Scientist: The target is an XRE family transcriptional regulator from Bacteroidales.

Its sequence, which may be a single domain, is: MTITQDGINITKRFFEAIEILRLDKYIRGVQTFTRNHGINYWNMMTIRKEPDKHILKPEYILWLCDDYNISLEWIMNGNGMFYKSKHNHD

The starting minibinder is: SQELANAIQKMFSQFMNALEEAVDEAEDDDEAIEELEEFFDKAFDILSRFIEAYRNGSDDADYSELLQEMEKLMEEFEEFIARRKAKKQ

Here is the predicted structure of the unmutated complex.
């Protein structure tokens, strides 16, 4: 069984989200996220390099969204605003 | 041979451990991280070619060539690490 196009697209949006966070100056790059969660940097870079061959762990998506108030819907299907609507928390 | 294949896998594992330590030590040095990514890309290419050679039943000459490439890459990596250590002095 190969990774589906939906899986590839979700992984690509995950890394697009990291780039957006970097451009918005919340993080320096992938290493900020991997250090914060004890994730092996080069395993993450392998996923980025070959998203059709390596599955992104679902909890990485949860953690990125929780860390930076990112819309889960945006990551999963590309819909809506990138950040969750402002209604609480700093 | 199996011995050569095992040697390549062992060297790759050792190299990946060293890369993990190096990225942790680089902290926010974006230029160093980019250079480490180049080492990662080269190591990944060597491993990919090894896996293909193994599946195709290649002979010891092909494995020896891949091993020599890995040894050279590790030597270049050690020189990079030494230069970084000297720069931080």
């Amino acid at each position: 069984m190969t990774i589906t196009q939906d899986g590839i697209n979700i992984t690509k949006r995950f890394f697009e989200a990291i780039e957006i966070l970097r451009l918005d100056k919340y993080i320096r790059g992938v290493q900020t996220f991997t250090r914060n969660h004890g994730i092996n940097y080069w395993n993450m870079m392998t996923i980025r390099k070959e998203p059709d061959k390596h599955i992104l762990k679902p909890e990485y998506i949860l953690w990125l969204c929780d860390d930076y108030n990112i819309s889960l819907e945006w990551i999963m299907n590309g819909n809506g605003m990138f950040y969750k609507s402002k209604h609480n928390h700093d | 041979s199996q011995e050569l294949a095992n040697a390549i896998q062992k060297m790759f594992s050792q190299f990946m451990n060293a890369l993990e330590e190096a990225v942790d030590e680089a902290e926010d040095d974006d230029e160093a991280i980019e250079e480490l990514e180049e080492f990662f890309d080269k190591a990944f290419d060597i491993l990919s070619r090894f896996i293909e050679a193994y599946r195709n039943g290649s002979d010891d000459a092909d494995y020896s060539e891949l091993l020599q490439e890995m040894e050279k890459l590790m030597e270049e990596f050690e020189e990079f690490i030494a230069r970084r250590k000297a720069k931080k002095q």

All structures and outcomes here are computed predictions rather than measurements, and real binding may differ.

What does F40→H do, in the binder's second helix?

Colleague: It ranks worse than the starting design, which remains the template. Binder F40 rests against target W42 and M45. With histidine, the model cannot place the binder reliably, so there are no new contacts to compare. A smaller, more polar ring is probably a poor partner for those hydrophobic side chains.

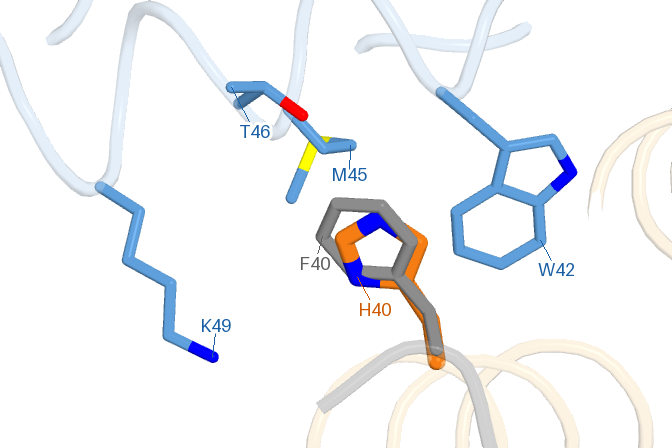
Binder F40→H with target W42, M45, T46 and K49, showing the old side chain in gray, the new one in orange and target residues in blue. Here and below, any dashes link polar atoms that lie close in one sampled model; only those that persist from model to model count as bonds in the text.

Scientist: What about D28→E, in the loop between the binder's first two helices?

Colleague: The mutant ranks about level with the template and is not kept. Both residues lie against target R28 and form a backbone hydrogen bond to it. The salt bridge to target R35 disappears, while binder E20 gains a hydrogen bond to target N40 and binder F40 reaches target K49. These changes may offset each other.

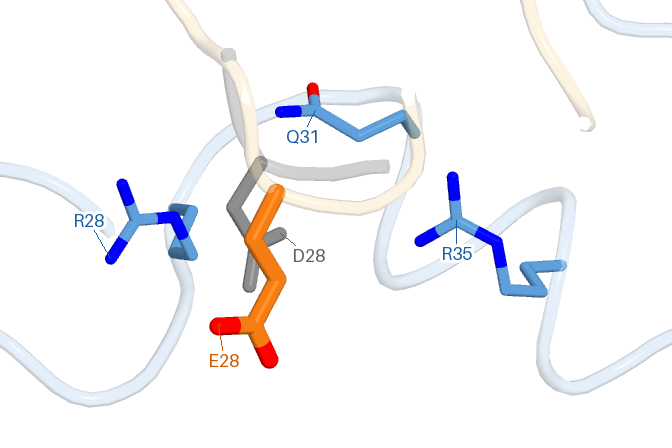
Binder D28→E with target R28, Q31 and R35.

Scientist: And the same swap in the second helix, D30→E?

Colleague: Predicted binding is essentially unchanged, so D30 stays. Either acid forms a salt bridge with target R28, suggesting that this charge pair tolerates the extra length. Binder E37 loses contact with target M45 at little apparent cost.

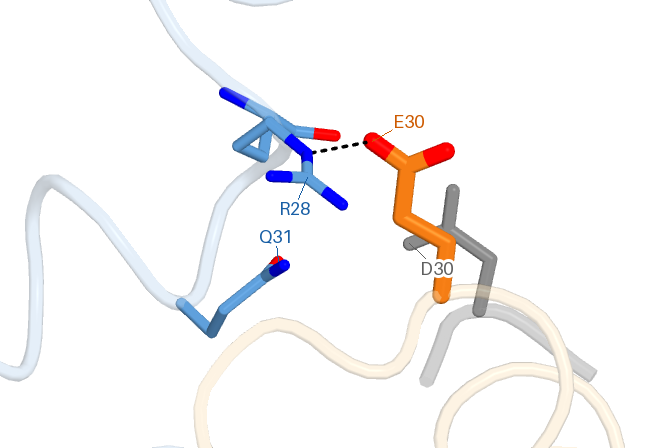
Binder D30→E with target R28 and Q31.

Scientist: How do E20→Y in the first helix and E27→G in the loop fare together?

Colleague: The pair underperforms in silico and is dropped. In the template, binder E20 touches target N40 and hydrogen bonds to the backbone of target Y41, while binder E27 makes a backbone hydrogen bond to target R35. The mutant has no dependable predicted placement. Tyrosine might fit poorly, or glycine might loosen the loop, but their effects cannot be separated.

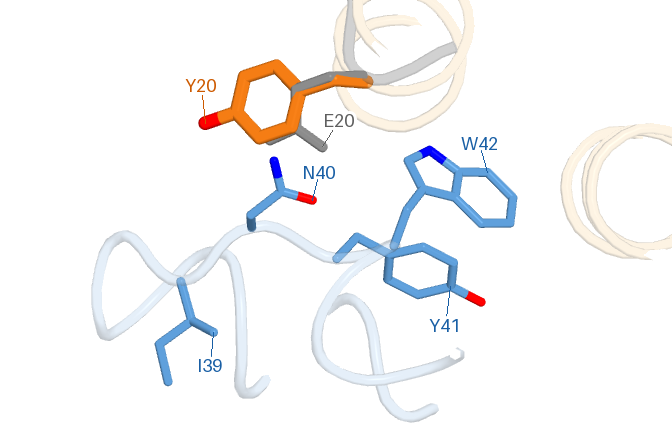
Binder E20→Y with target I39, N40, Y41 and W42.

Scientist: What happens with M16→G, in the first helix?

Colleague: It is predicted to strengthen binding and becomes the template. Binder M16 presses against target W42, whereas glycine hardly reaches it. Binder F15 and A43 now meet that tryptophan instead. Binder L19 loses its backbone hydrogen bond to it, V23 loses its contact with it, and E27 loses its backbone hydrogen bond to target R35. Glycine usually destabilizes helices, but removing the side chain may give the large indole ring room to settle between them.

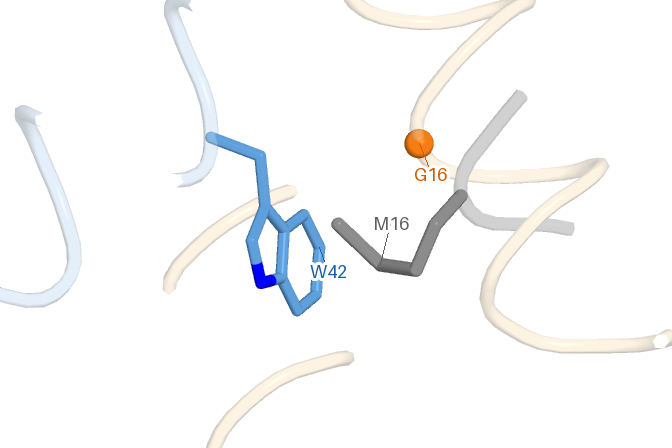
Binder M16→G with target W42.

Scientist: On that template, what does A43→I do in the second helix?

Colleague: It scores below the template, so alanine stays. Both residues contact target W42, but with isoleucine, binder F15 no longer does. The branched side chain plausibly crowds the space around the ring.

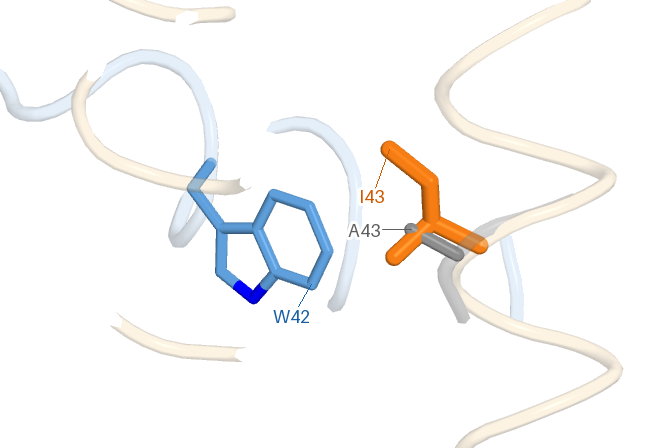
Binder A43→I with target W42.

Scientist: Returning to binder position 40, how about F40→I?

Colleague: This mutant is less likely to bind, by the model, and F40 is retained. Isoleucine keeps the contacts with target W42 and M45 and even adds target Y41, so the contacts alone don't explain it. Taken with the histidine result, it suggests a preference for a side chain that is both aromatic and hydrophobic.

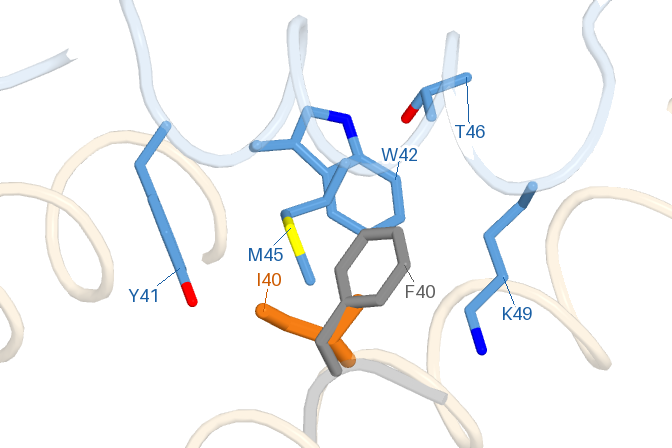
Binder F40→I with target Y41, W42, M45, T46 and K49.

Scientist: What comes of E27→A in the loop?

Colleague: It ranks better and is carried forward. In the current template, binder E27 only grazes target R28, Q31 and R35. Alanine makes a backbone hydrogen bond to Q31 and sits against R35. A small side chain may let the loop nestle closer than a long glutamate that forms no steady salt bridge.

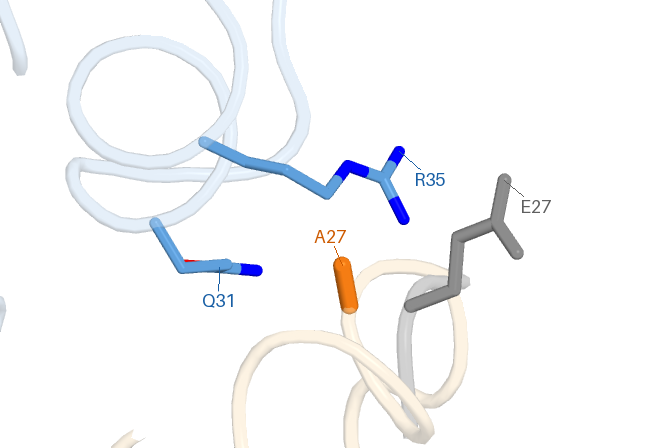
Binder E27→A with target Q31 and R35.

Scientist: And I33→M, in the second helix?

Colleague: It scores far above the template and replaces it. Binder I33 contacts target Q31, while methionine spans both Q31 and Y41. Binder E20 also picks up a hydrogen bond to the backbone of target Y41, although binder D28 stops packing against target R28. Methionine's longer, flexible chain probably reaches an aromatic surface that isoleucine cannot.

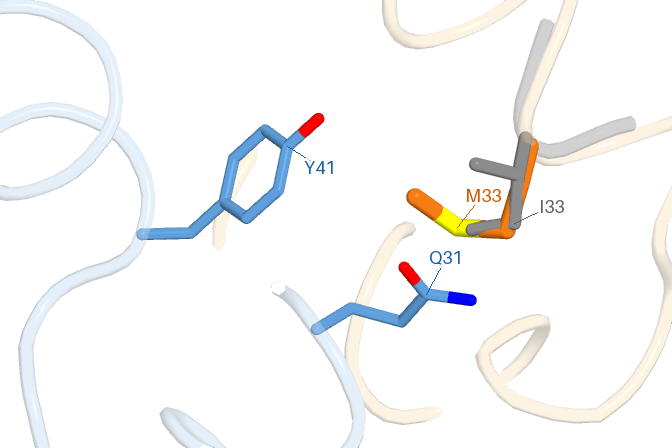
Binder I33→M with target Q31 and Y41.

Scientist: What about I81→A, in the third helix?

Colleague: The mutation is predicted to weaken binding, so I81 stays. Neither residue has a lasting contact with the target, and the interface offers no explanation. Isoleucine may help support the binder's own fold.

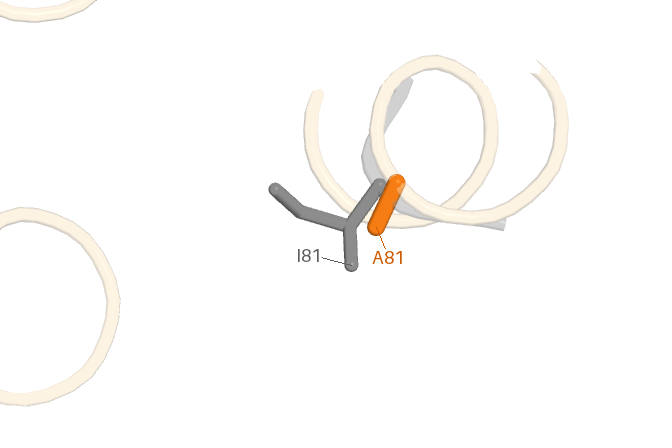
Binder I81→A, with no target residue near enough to draw.

Scientist: How does E20→L in the first helix do alongside D28→Q in the loop?

Colleague: That mutant ranks far worse and is discarded. Leucine still touches target N40 and Y41, but its side chain cannot hydrogen bond, and the bond to the Y41 backbone is lost. Glutamine keeps the backbone hydrogen bond to target R28 and adds packing and further hydrogen bonding there, but loses the salt bridge to target R35. Binder L19 also parts from target Y41. Either lost polar interaction could matter, and neither mutation can be blamed alone.

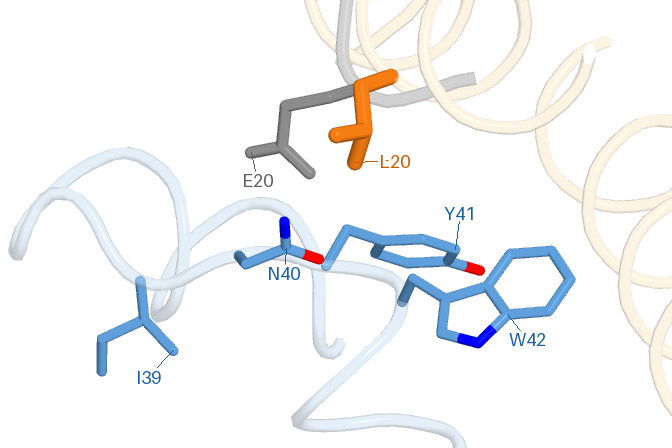
Binder E20→L with target I39, N40, Y41 and W42.

Scientist: What does D28→E do on the present template?

Colleague: Again it makes little difference to the ranking, and D28 remains. Glutamate preserves the backbone hydrogen bond to target R28 and leans against that residue, while giving up the salt bridge to target R35. That bridge therefore seems dispensable, at least when the position stays acidic.

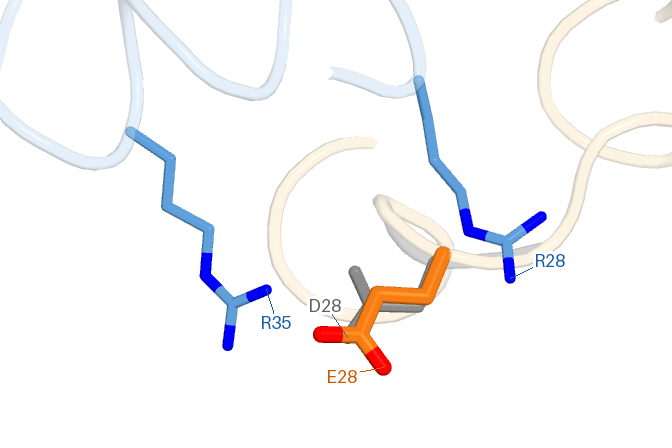
Binder D28→E with target R28 and R35.

Scientist: And K42→R, in the binder's second helix?

Colleague: The two designs perform about equally in silico, so lysine stays. Neither side chain engages the target consistently, and the swap preserves the positive charge.

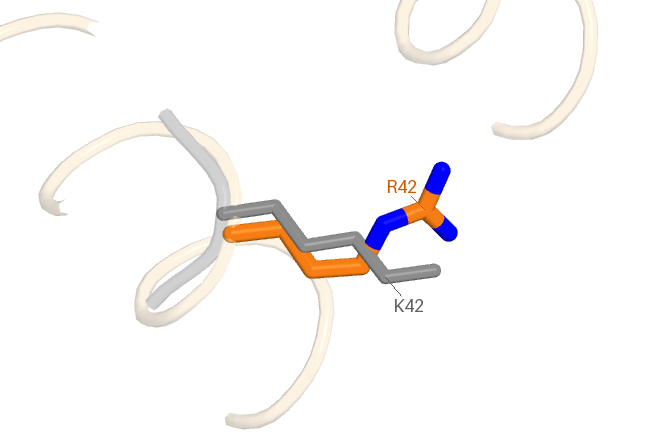
Binder K42→R, with no target residue near enough to draw.

Scientist: What happens with E20→N and D24→N, both in the first helix?

Colleague: Together they outperform the template in silico, and both are adopted. Binder N20 keeps glutamate's contacts with target N40 and Y41, including the hydrogen bond to the Y41 backbone. Where binder D24 only brushes target R35, N24 lies against it and makes a backbone hydrogen bond. Binder F12 also meets target W42, and binder N17 hydrogen bonds to target N40. Neutral amides seem to suit this polar patch, though the gain cannot be assigned to either mutation.

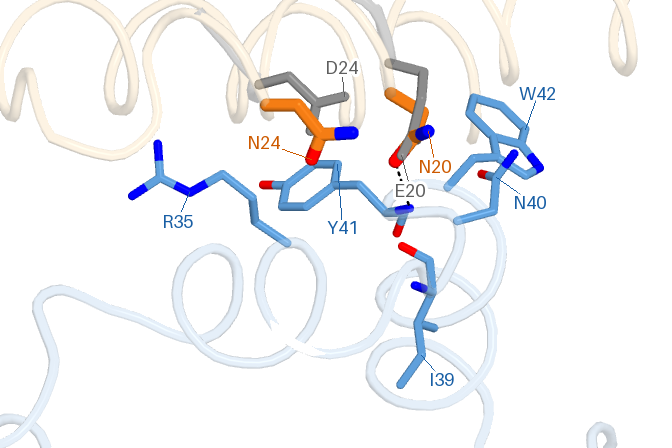
Binder E20→N and D24→N with target R35, I39, N40, Y41 and W42.

Scientist: Back in the second helix, what about A43→Q?

Colleague: It is predicted to weaken binding greatly, and alanine is kept. Glutamine still touches target W42, but binder F12 loses its contact with that ring. As with isoleucine, a larger residue here costs a phenylalanine contact, which points to crowding. Placing a polar amide in hydrophobic surroundings may add to the penalty.

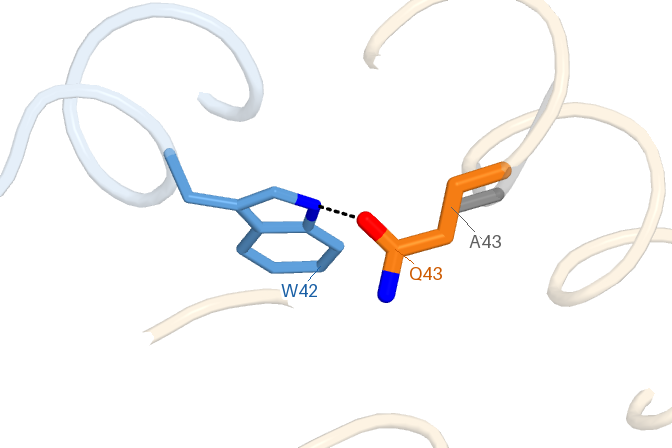
Binder A43→Q with target W42.

Scientist: How do F12→V in the first helix and D28→W in the loop fare?

Colleague: They score below the template, and neither is kept. Valine still contacts target W42. Tryptophan only skims target R28, losing aspartate's backbone hydrogen bond there and its salt bridge to target R35. Binder N24 also loses its hold on R35, and binder N17 its hydrogen bond to target N40, although binder V23 gains a backbone hydrogen bond to R35. The bulky ring may displace the loop, but the smaller valine could contribute too.

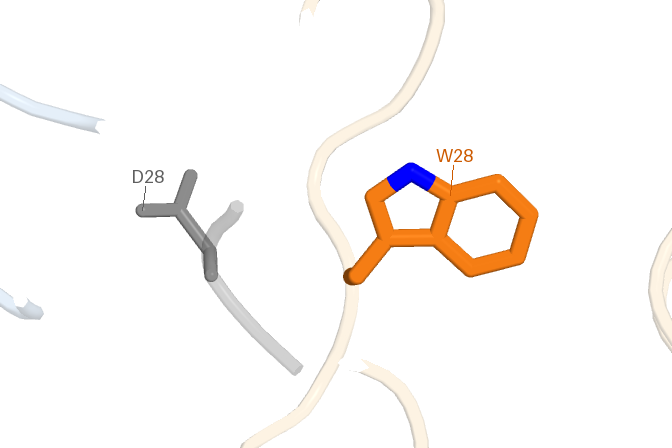
Binder D28→W, with the old binder laid onto the new pose and no target residue near enough to draw.

Scientist: Which design is best overall?

Colleague: The one carrying M16→G, E20→N, D24→N, E27→A and I33→M. It ranks far better than the start, and its interface is predicted with confidence.

Its sequence is: SQELANAIQKMFSQFGNALNEAVNEAADDDEAMEELEEFFDKAFDILSRFIEAYRNGSDDADYSELLQEMEKLMEEFEEFIARRKAKKQ

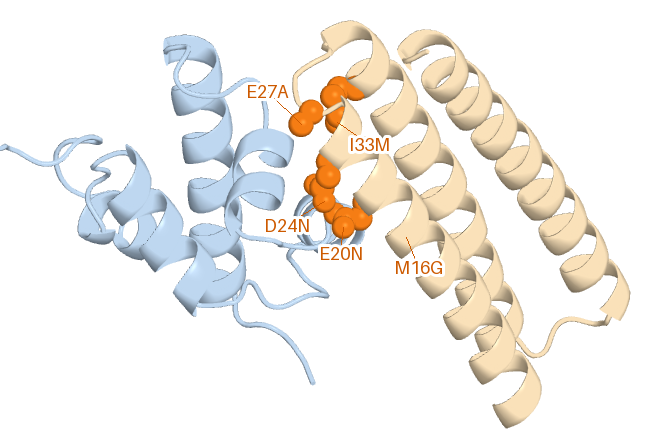
The whole final complex, with the target in pale blue, the binder in pale orange and side chains that differ from the start as orange spheres.

Scientist: So what does this target want from a binder?

Colleague: The predictions favor a roomy hydrophobic cradle for target W42, formed by binder F12, F15, F40 and F44, with very small residues at 16 and 43. Beside it, they favor a long, flexible methionine at binder position 33, joining V23 against target Q31 and Y41.

Around that center, they favor a hydrogen-bonding side chain at binder position 20 for the target Y41 backbone, with asparagines at 20 and 24 doing well together, and a compact alanine at 27 near target Q31 and R35. Binder acids D28, D30 and D41 pair with target R35, R28 and K49 respectively, and glutamate is tolerated at 28 or 30.

They disfavor enlarging binder A43, replacing F40 with histidine or isoleucine, and trimming I81, even though it lies outside the interface. Hydrophobic residues at binder position 20 and uncharged ones at 28 also look risky, though that evidence comes only from paired mutations.